Engineer: The target is a betaproteobacterial peroxiredoxin: MTPARGGLALMVWSCGPGDAERAATPFVVAQAAAALDLEVEMLFTARSVHWLLAAQQGTKLGFGSEQLPVRDYLQACADAGVRILACSQALAARGLGRDALASQCAGLGGTVAFVERTQDPRWRALVF

The starting nanobody is: EVQLVESGGGLVQAGGSLRLSCVASGIRKKIYWMAWYRQPPGNERDWVATILPRFPAYADSVKGRFTVSRDNAKNTLYLQMNSLEPEDTATYYCWDRVRGIWGQGTLVTVSS

Computed backbone of the complex, before any changes:
Amino acid sequence: MTPARGGLALMVWSCGPGDAERAATPFVVAQAAAALDLEVEMLFTARSVHWLLAAQQGTKLGFGSEQLPVRDYLQACADAGVRILACSQALAARGLGRDALASQCAGLGGTVAFVERTQDPRWRALVF
Amino acid sequence: EVQLVESGGGLVQAGGSLRLSCVASGIRKKIYWMAWYRQPPGNERDWVATILPRFPAYADSVKGRFTVSRDNAKNTLYLQMNSLEPEDTATYYCWDRVRGIWGQGTLVTVSS
């Protein structure tokens, strides 16, 4: 559908440090949505903001024996046009600001913006 | 609509080399995230290598011997396999992670 794009908003909150195997799924879903020409936003909040930190770019996640650094997941999503957002409150709770974020992160976001997506009939929302 | 077709498999003696190809048809966008897996006879399909935006990644058992690469103009993923061992005997599949599709596979047999 070329004249109007639908959207998919992903909130990622449950995949914190130490759960690297599960953290890959929201990235794969985001990439699939982008391949279907959906507008895609990902909001990482709570402990999941860990995956957006520049210091964590080498940390592995994946499926089975295929374990890849998170930077590759981030880059693949960014290259596909996915907007990757870090919850400002989650960063502040960890004593961090925007300068701690990986370069693939498009910026800061928050829960109000996510809720607005859930109220827009052109968008669907998924929580991970 | 999107299809992946592997080729280049065959019989090779231990220590030899082969280059596998995976041609992606029906794809109008660049190759994003594709991988090679292999299935030894009587065993599960297991990861070999992934082409990545920045650096390729390899299973420990093939590091230094196998090289994954791509030619975006031809929509083709390659696997260069050197110093082949009998344990590398398997059907090799390419995998498009984003679209969730597998190729048909190409058989590699490494004789001792």
């Amino acid at each position: 559908m070329t004249p109007a794009r639908g959207g998919l908003a992903l909130m990622v909150w449950s995949c914190g440090p130490g759960d690297a195997e599960r953290a890959a799924t929201p990235f794969v879903v985001a990439q699939a949505a982008a391949a279907l020409d959906l507008e895609v936003e990902m909001l990482f909040t709570a402990r999941s903001v860990h995956w957006l930190l520049a210091a964590q770019q080498g940390t592995k996640l994946g499926f089975g024996s295929e374990q890849l650094p998170v930077r590759d997941y981030l880059q693949a999503c960014a290259d596909a046009g996915v907007r990757i957002l870090a919850c400002s409150q989650a960063l502040a709770a960890r004593g961090l600001g925007r300068d701690a974020l990986a370069s693939q992160c498009a910026g800061l976001g928050g829960t109000v913006a996510f809720v607005e997506r859930t109220q827009d009939p052109r968008w669907r929302a998924l929580v991970f | 609509e999107v299809q992946l077709v592997e080729s280049g498999g065959g019989l090779v003696q231990a220590g030899g080399s082969l280059r596998l190809s995976c041609v992606a048809s029906g794809i109008r966008k660049k190759i994003y995230w594709m991988a090679w897996y292999r299935q030894p006879p009587g065993n599960e399909r297991d990861w070999v290598a992934t082409i990545l935006p920045r650096f390729p990644a390899y299973a420990d058992s093939v590091k230094g011997r196998f090289t994954v690469s791509r030619d975006n103009a031809k929509n083709t993923l390659y696997l260069q396999m050197n110093s082949l061992e009998p344990e590398d005997t398997a059907t090799y599949y390419c995998w498009d992670r984003v679209r969730g599709i597998w190729g048909q596979g190409t058989l590699v047999t490494v004789s001792s």

How does it sit?

Analyst: All structures and binding outcomes here are computed predictions, not laboratory measurements. Numbering is sequential along each chain. Binder W47 and T50 hydrogen-bond to target E66, and binder R97 forms a salt bridge with it. Binder W33, L52, P53 and V98 rest against the target's helices, while binder K29 pairs with target D37.

Engineer: Take R to G at position 97 and R to W at 99. R97 touches target V28 and E66; R99 grazes target A35. Worth synthesizing for tighter binding?

Analyst: No, predicted binding is worse, with no reliable pose. Losing the salt bridge may contribute.

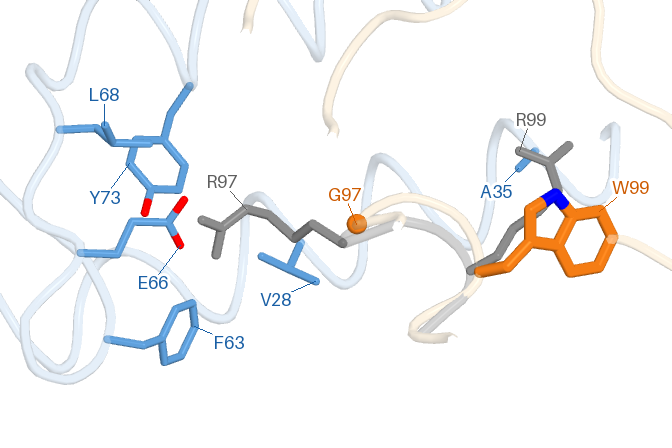
R to G at 97 and R to W at 99, overlaid on the earlier pose, with old side chains gray, new ones orange, and target residues including A35 and E66 blue. Only one of the repeated predictions is pictured each time, with dashes for its possible hydrogen bonds; some don't hold up in repeat predictions, and the text doesn't count them.

Engineer: Is K to R at position 29, I to F at 31, F to G at 55 and P to T at 56 an upgrade? K29 pairs with target D37, F55 grazes target R71 and D72, and the others lack steady contacts.

Analyst: Yes, a predicted upgrade, and the new baseline. F31 lies against target A34, A35 and A80, while the other three make no steady contact. Binder W33 gains a hydrogen bond to target E66. Covering the alanines with a nonpolar ring may help, though the edits share the credit.

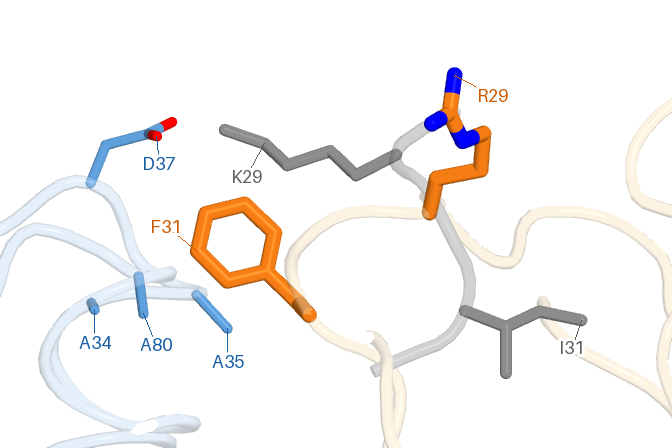
K to R at 29 and I to F at 31, near target A34, A35, D37 and A80.

Engineer: What happens with F to N at position 31, W to Y at 33, R to Q at 54 and A to L at 57? On the target, F31 covers the alanines, W33 meets E66, Y73 and A76, R54 meets Q75 and D79, and A57 touches L68.

Analyst: Predicted binding deteriorates sharply. No dependable pose emerges, so lost packing and charge pairing are only suspects.

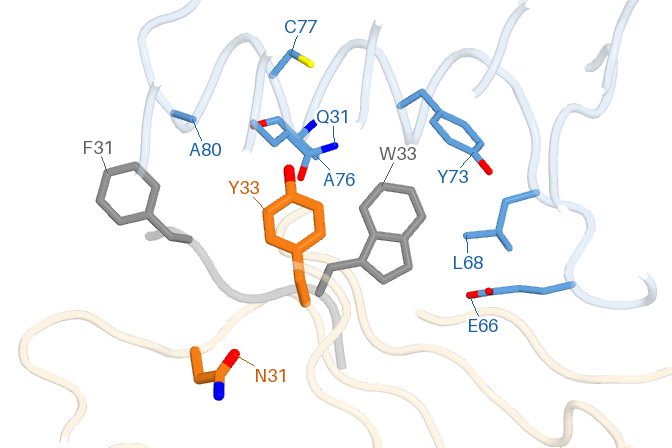
W to Y at 33 and F to N at 31, overlaid on the earlier pose near target Y73 and A80.

Engineer: Does R to T at position 28 improve or spoil binding? R28 has no steady contact.

Analyst: Neither, in the prediction, so the baseline stays. T28 lacks steady contact too, which probably explains it.

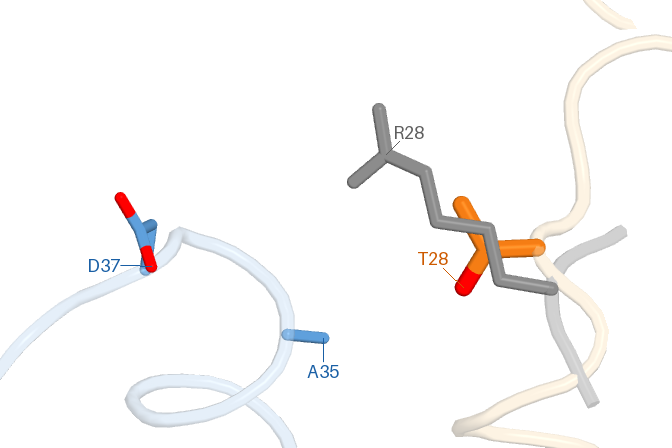
R to T at 28, near target A35 and D37.

Engineer: Tell me what F to L at position 31 and W to Y at 33 do to affinity. The old rings meet the target's alanines, E66 and Y73.

Analyst: They greatly lower predicted affinity and leave the pose uncertain. The smaller side chains may fit this surface poorly, but neither edit is isolated.

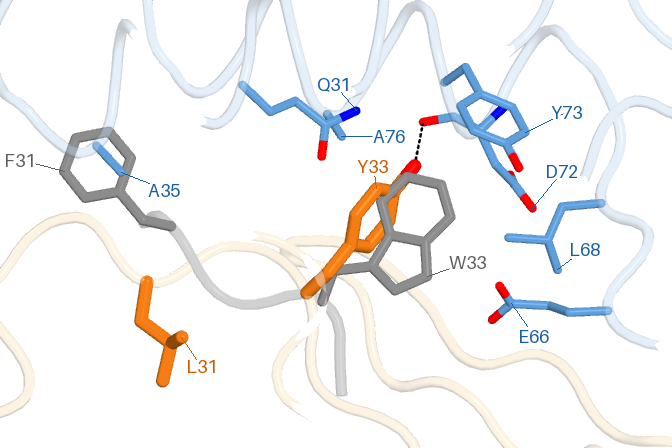
W to Y at 33 and F to L at 31, near target A35, E66 and Y73.

Engineer: Suppose someone swaps K to P at position 30, T to I at 50, L to W at 52 and P to M at 53. On the target, K30 and P53 graze D79, T50 meets E66 and L68, and L52 touches D72. An upgrade?

Analyst: No, a predicted downgrade, without a clear pose. Isoleucine lacks threonine's hydrogen-bonding hydroxyl, and tryptophan may crowd the helix.

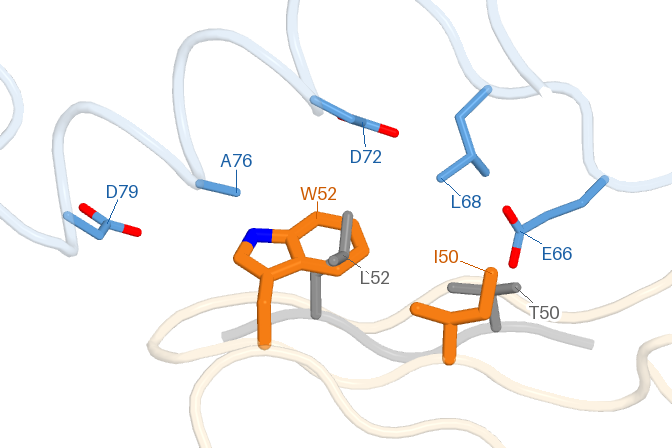
L to W at 52 and T to I at 50, near target E66, L68 and D72.

Engineer: Consider W to E at position 33, P to L at 53, R to F at 54 and R to K at 97. W33 and R97 engage target E66; P53 grazes target D79 and R54 pairs with it. Worth synthesizing?

Analyst: No, expected binding is far worse, and placement is unreliable. Adding an acid and removing a positive charge probably suits this acidic surface badly.

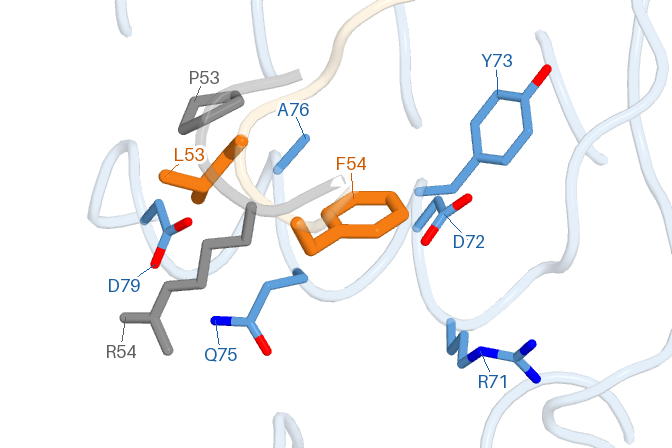
R to F at 54 and P to L at 53, overlaid on the earlier pose near target Q75 and D79.

Engineer: Is R to N at position 28 with R to I at 54 an upgrade? Only R54 has steady contacts, with target Q75 and D79.

Analyst: No, a large predicted downgrade, with no settled pose. Since position 28 tolerates threonine, losing R54's salt bridge is the likelier cause.

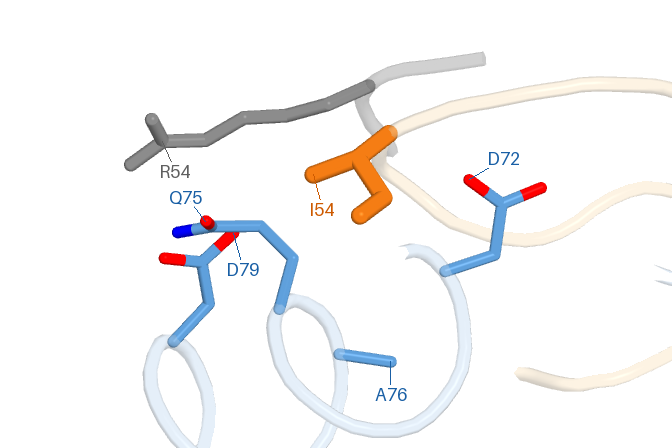
R to I at 54, near target Q75 and D79.

Engineer: What happens with P to G at position 53? The proline brushes target D79.

Analyst: Predicted binding improves greatly, making this the baseline. G53 only grazes target A76, but binder W33 shifts onto target F27, V28 and F63, giving up A76 and its E66 hydrogen bond. Glycine's flexibility may let the binder settle more snugly.

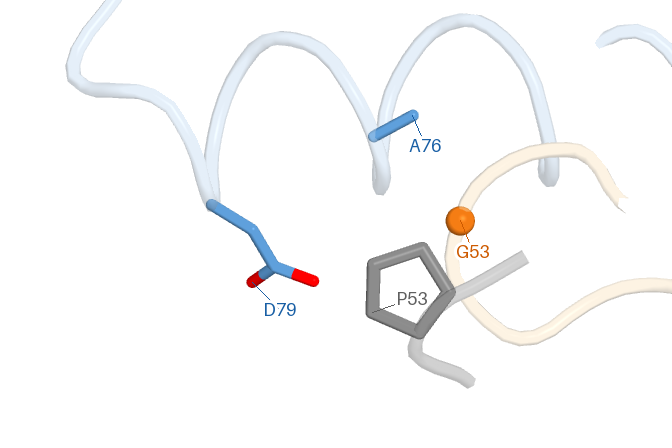
P to G at 53, near target A76 and D79.

Engineer: Do T to N at position 50, L to Y at 52, R to T at 54 and R to I at 97 improve or spoil binding? On the target, T50 and R97 hold E66, R54 holds D79, and L52 touches L68, D72, Y73 and A76.

Analyst: They spoil predicted binding badly, leaving no trustworthy pose. Removing both arginine salt bridges is a plausible cause.

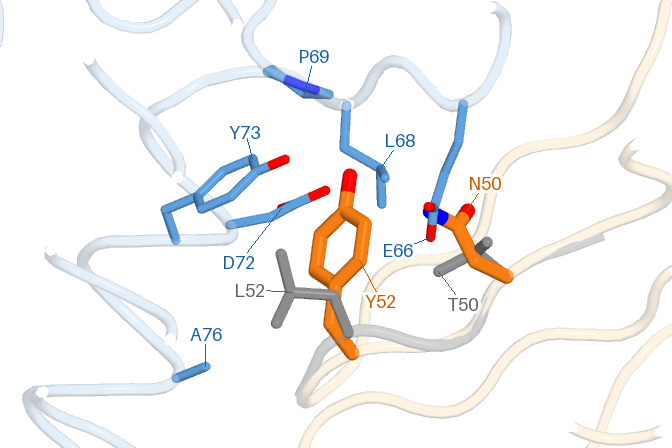
L to Y at 52 and T to N at 50, overlaid on the earlier pose near target E66, L68 and Y73.

Engineer: Tell me what L to E at position 52 and G to R at 53 do to affinity. L52 occupies that same patch; G53 skims target A76.

Analyst: They lower modelled affinity steeply, with placement unresolved. Glutamate may repel target D72, and arginine may not fit.

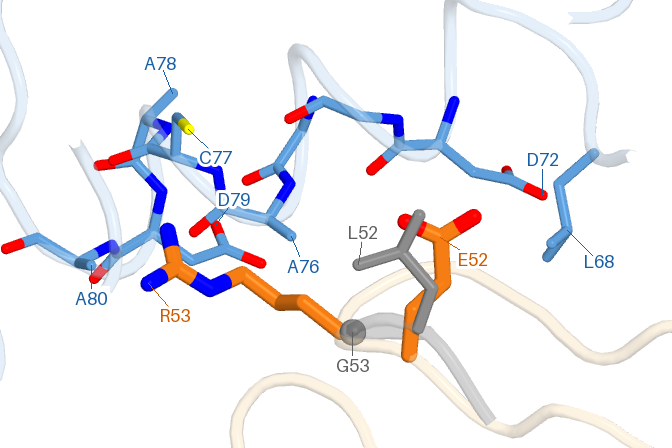
L to E at 52 and G to R at 53, overlaid on the earlier pose near target D72 and A76.

Engineer: Suppose someone swaps G to F at position 55, where glycine grazes target L68 and D72. An upgrade?

Analyst: No, a predicted downgrade. The restored ring rests on target D72 and Q75, and binder Y37 gains a hydrogen bond to target E66, so the contacts don't explain the loss.

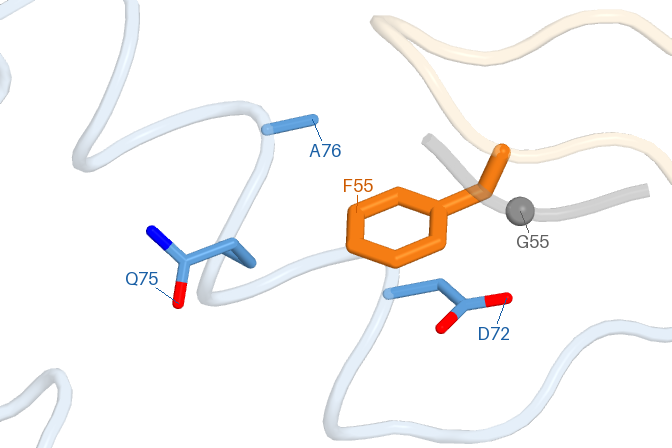
G to F at 55, near target D72 and Q75.

Engineer: Take W to E at position 33, G to T at 55, R to K at 97 and V to I at 98. On the target, W33 and R97 share V28 and F63, G55 skims L68 and D72, and V98 touches Q31 and A32. Worth synthesizing?

Analyst: No, computed binding is far worse, without a credible pose. Burying glutamate near target E66 could be costly.

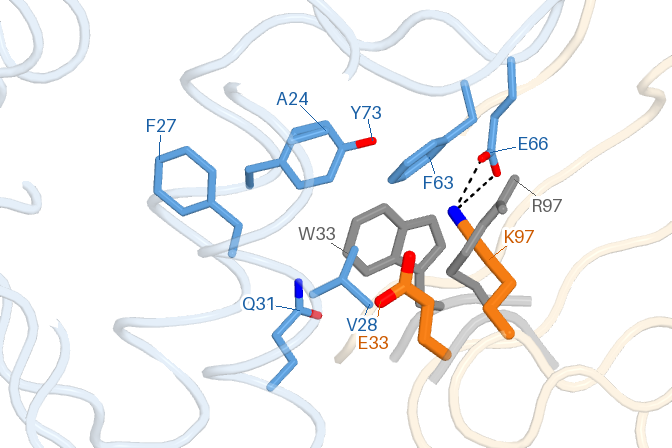
W to E at 33 and R to K at 97, near target V28, F63 and E66.

Engineer: Is W to I at position 33 an upgrade? W33 nestles against target F27, V28, F63 and Y73.

Analyst: No, a predicted downgrade. I33 merely brushes target Q31, E66 and Y73, apparently losing ring packing with no hydrogen bond in return.

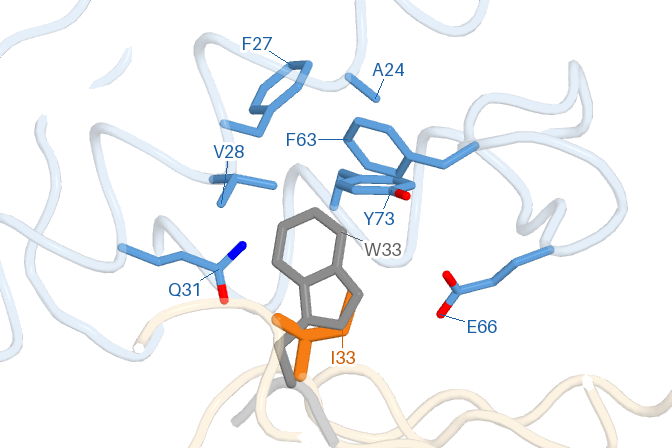
W to I at 33, near target F27, F63 and Y73.

Engineer: What happens with W to H at position 33, starting from those same tryptophan contacts?

Analyst: Predicted binding improves, and this becomes the baseline. H33 lies against target Y73 and E66 and hydrogen-bonds to the latter. A compact polar ring seems to satisfy both neighbors.

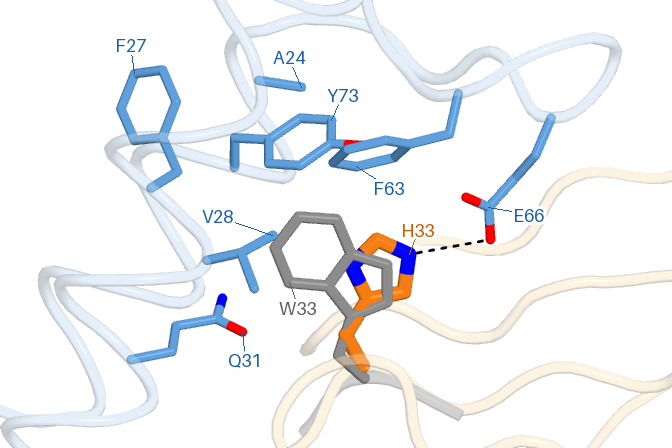
W to H at 33, near target E66 and Y73.

Engineer: Do K to G at position 30 and A to G at 57 improve or spoil binding? K30 now lacks steady contact; A57 touches target L68.

Analyst: They improve predicted binding and join the baseline. G30 only grazes target A35, and G57 target L68, so contacts leave the gain unexplained.

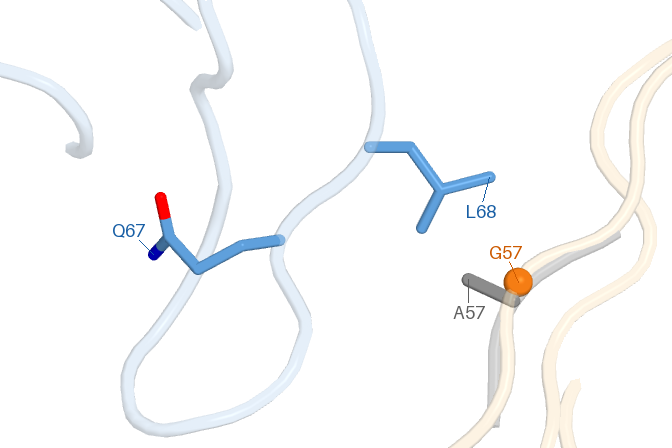
A to G at 57, near target Q67 and L68.

Engineer: Tell me what A to Y at position 35 does to affinity. This binder alanine just reaches target E66.

Analyst: It lowers predicted affinity sharply. Y35 hydrogen-bonds to E66, but binder H33 and T50 lose their bonds to it. The bulky ring probably displaces better partners.

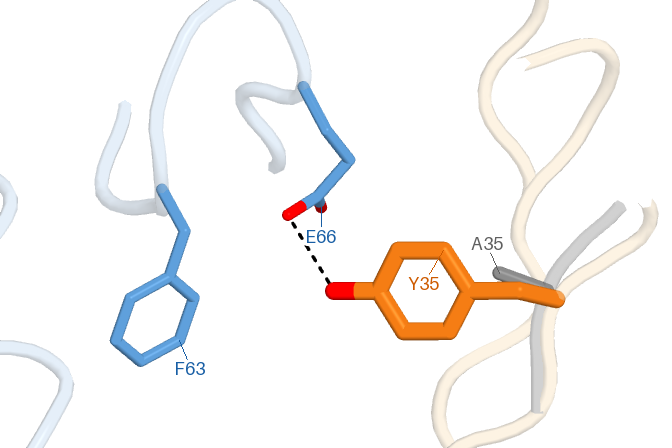
A to Y at binder position 35, near target F63 and E66.

Engineer: Suppose someone swaps R to I at position 29, T to R at 50, L to F at 52 and R to L at 54. On the target, R29 now pairs with D37, T50 bonds to E66, L52 meets L68 and the helix, and R54 pairs with D79. An upgrade?

Analyst: No, a large predicted downgrade, with no firm pose. Lost salt bridges and crowding near E66 could both contribute.

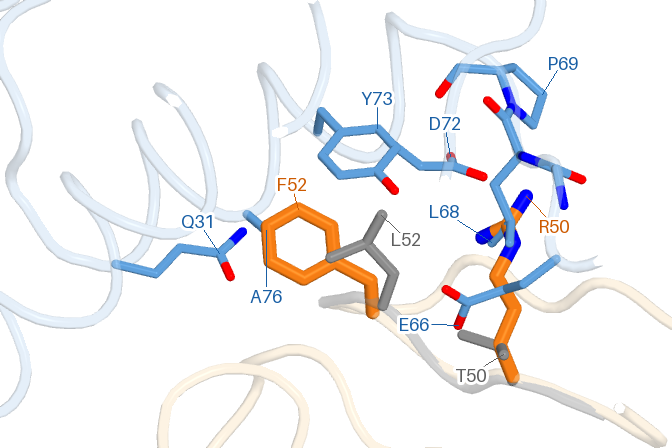
L to F at 52 and T to R at 50, overlaid on the earlier pose near target E66, L68 and Y73.

Engineer: Which design comes out best?

Analyst: The baseline carrying R29, G30, F31, H33, G53, G55, T56 and G57, with a confident pose and predicted binding far better than the start: EVQLVESGGGLVQAGGSLRLSCVASGIRRGFYHMAWYRQPPGNERDWVATILGRGTGYADSVKGRFTVSRDNAKNTLYLQMNSLEPEDTATYYCWDRVRGIWGQGTLVTVSS

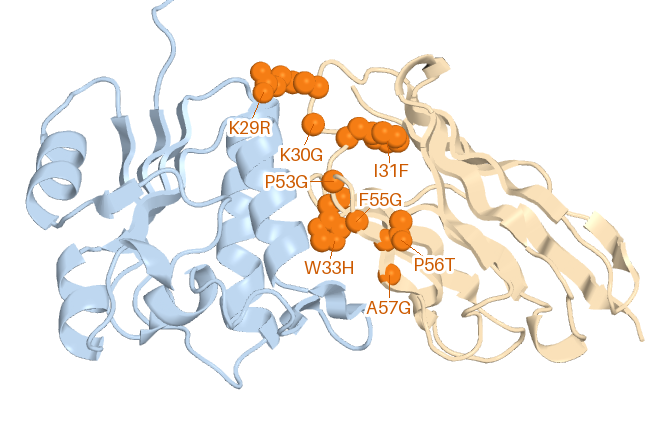
The final complex, with the target pale blue, the binder pale orange and changed side chains as orange spheres.

Engineer: What does this target want from a binder?

Analyst: The predictions favor partners for its acids: binder H33, T50 and R97 around target E66, binder R54 at target D79, and binder R29 at target D37. Nonpolar packing comes from binder L52 and V98, with binder Y32, rather than F31, covering the target's alanine patch in the final design.

They also favor glycine at binder positions 53 and 55, and jointly at 30 and 57. They disfavor a bulky ring at binder position 35 and isoleucine at 33. Combined edits suggest, less firmly, avoiding acids at 33 and 52 and keeping the arginines at 54 and 97.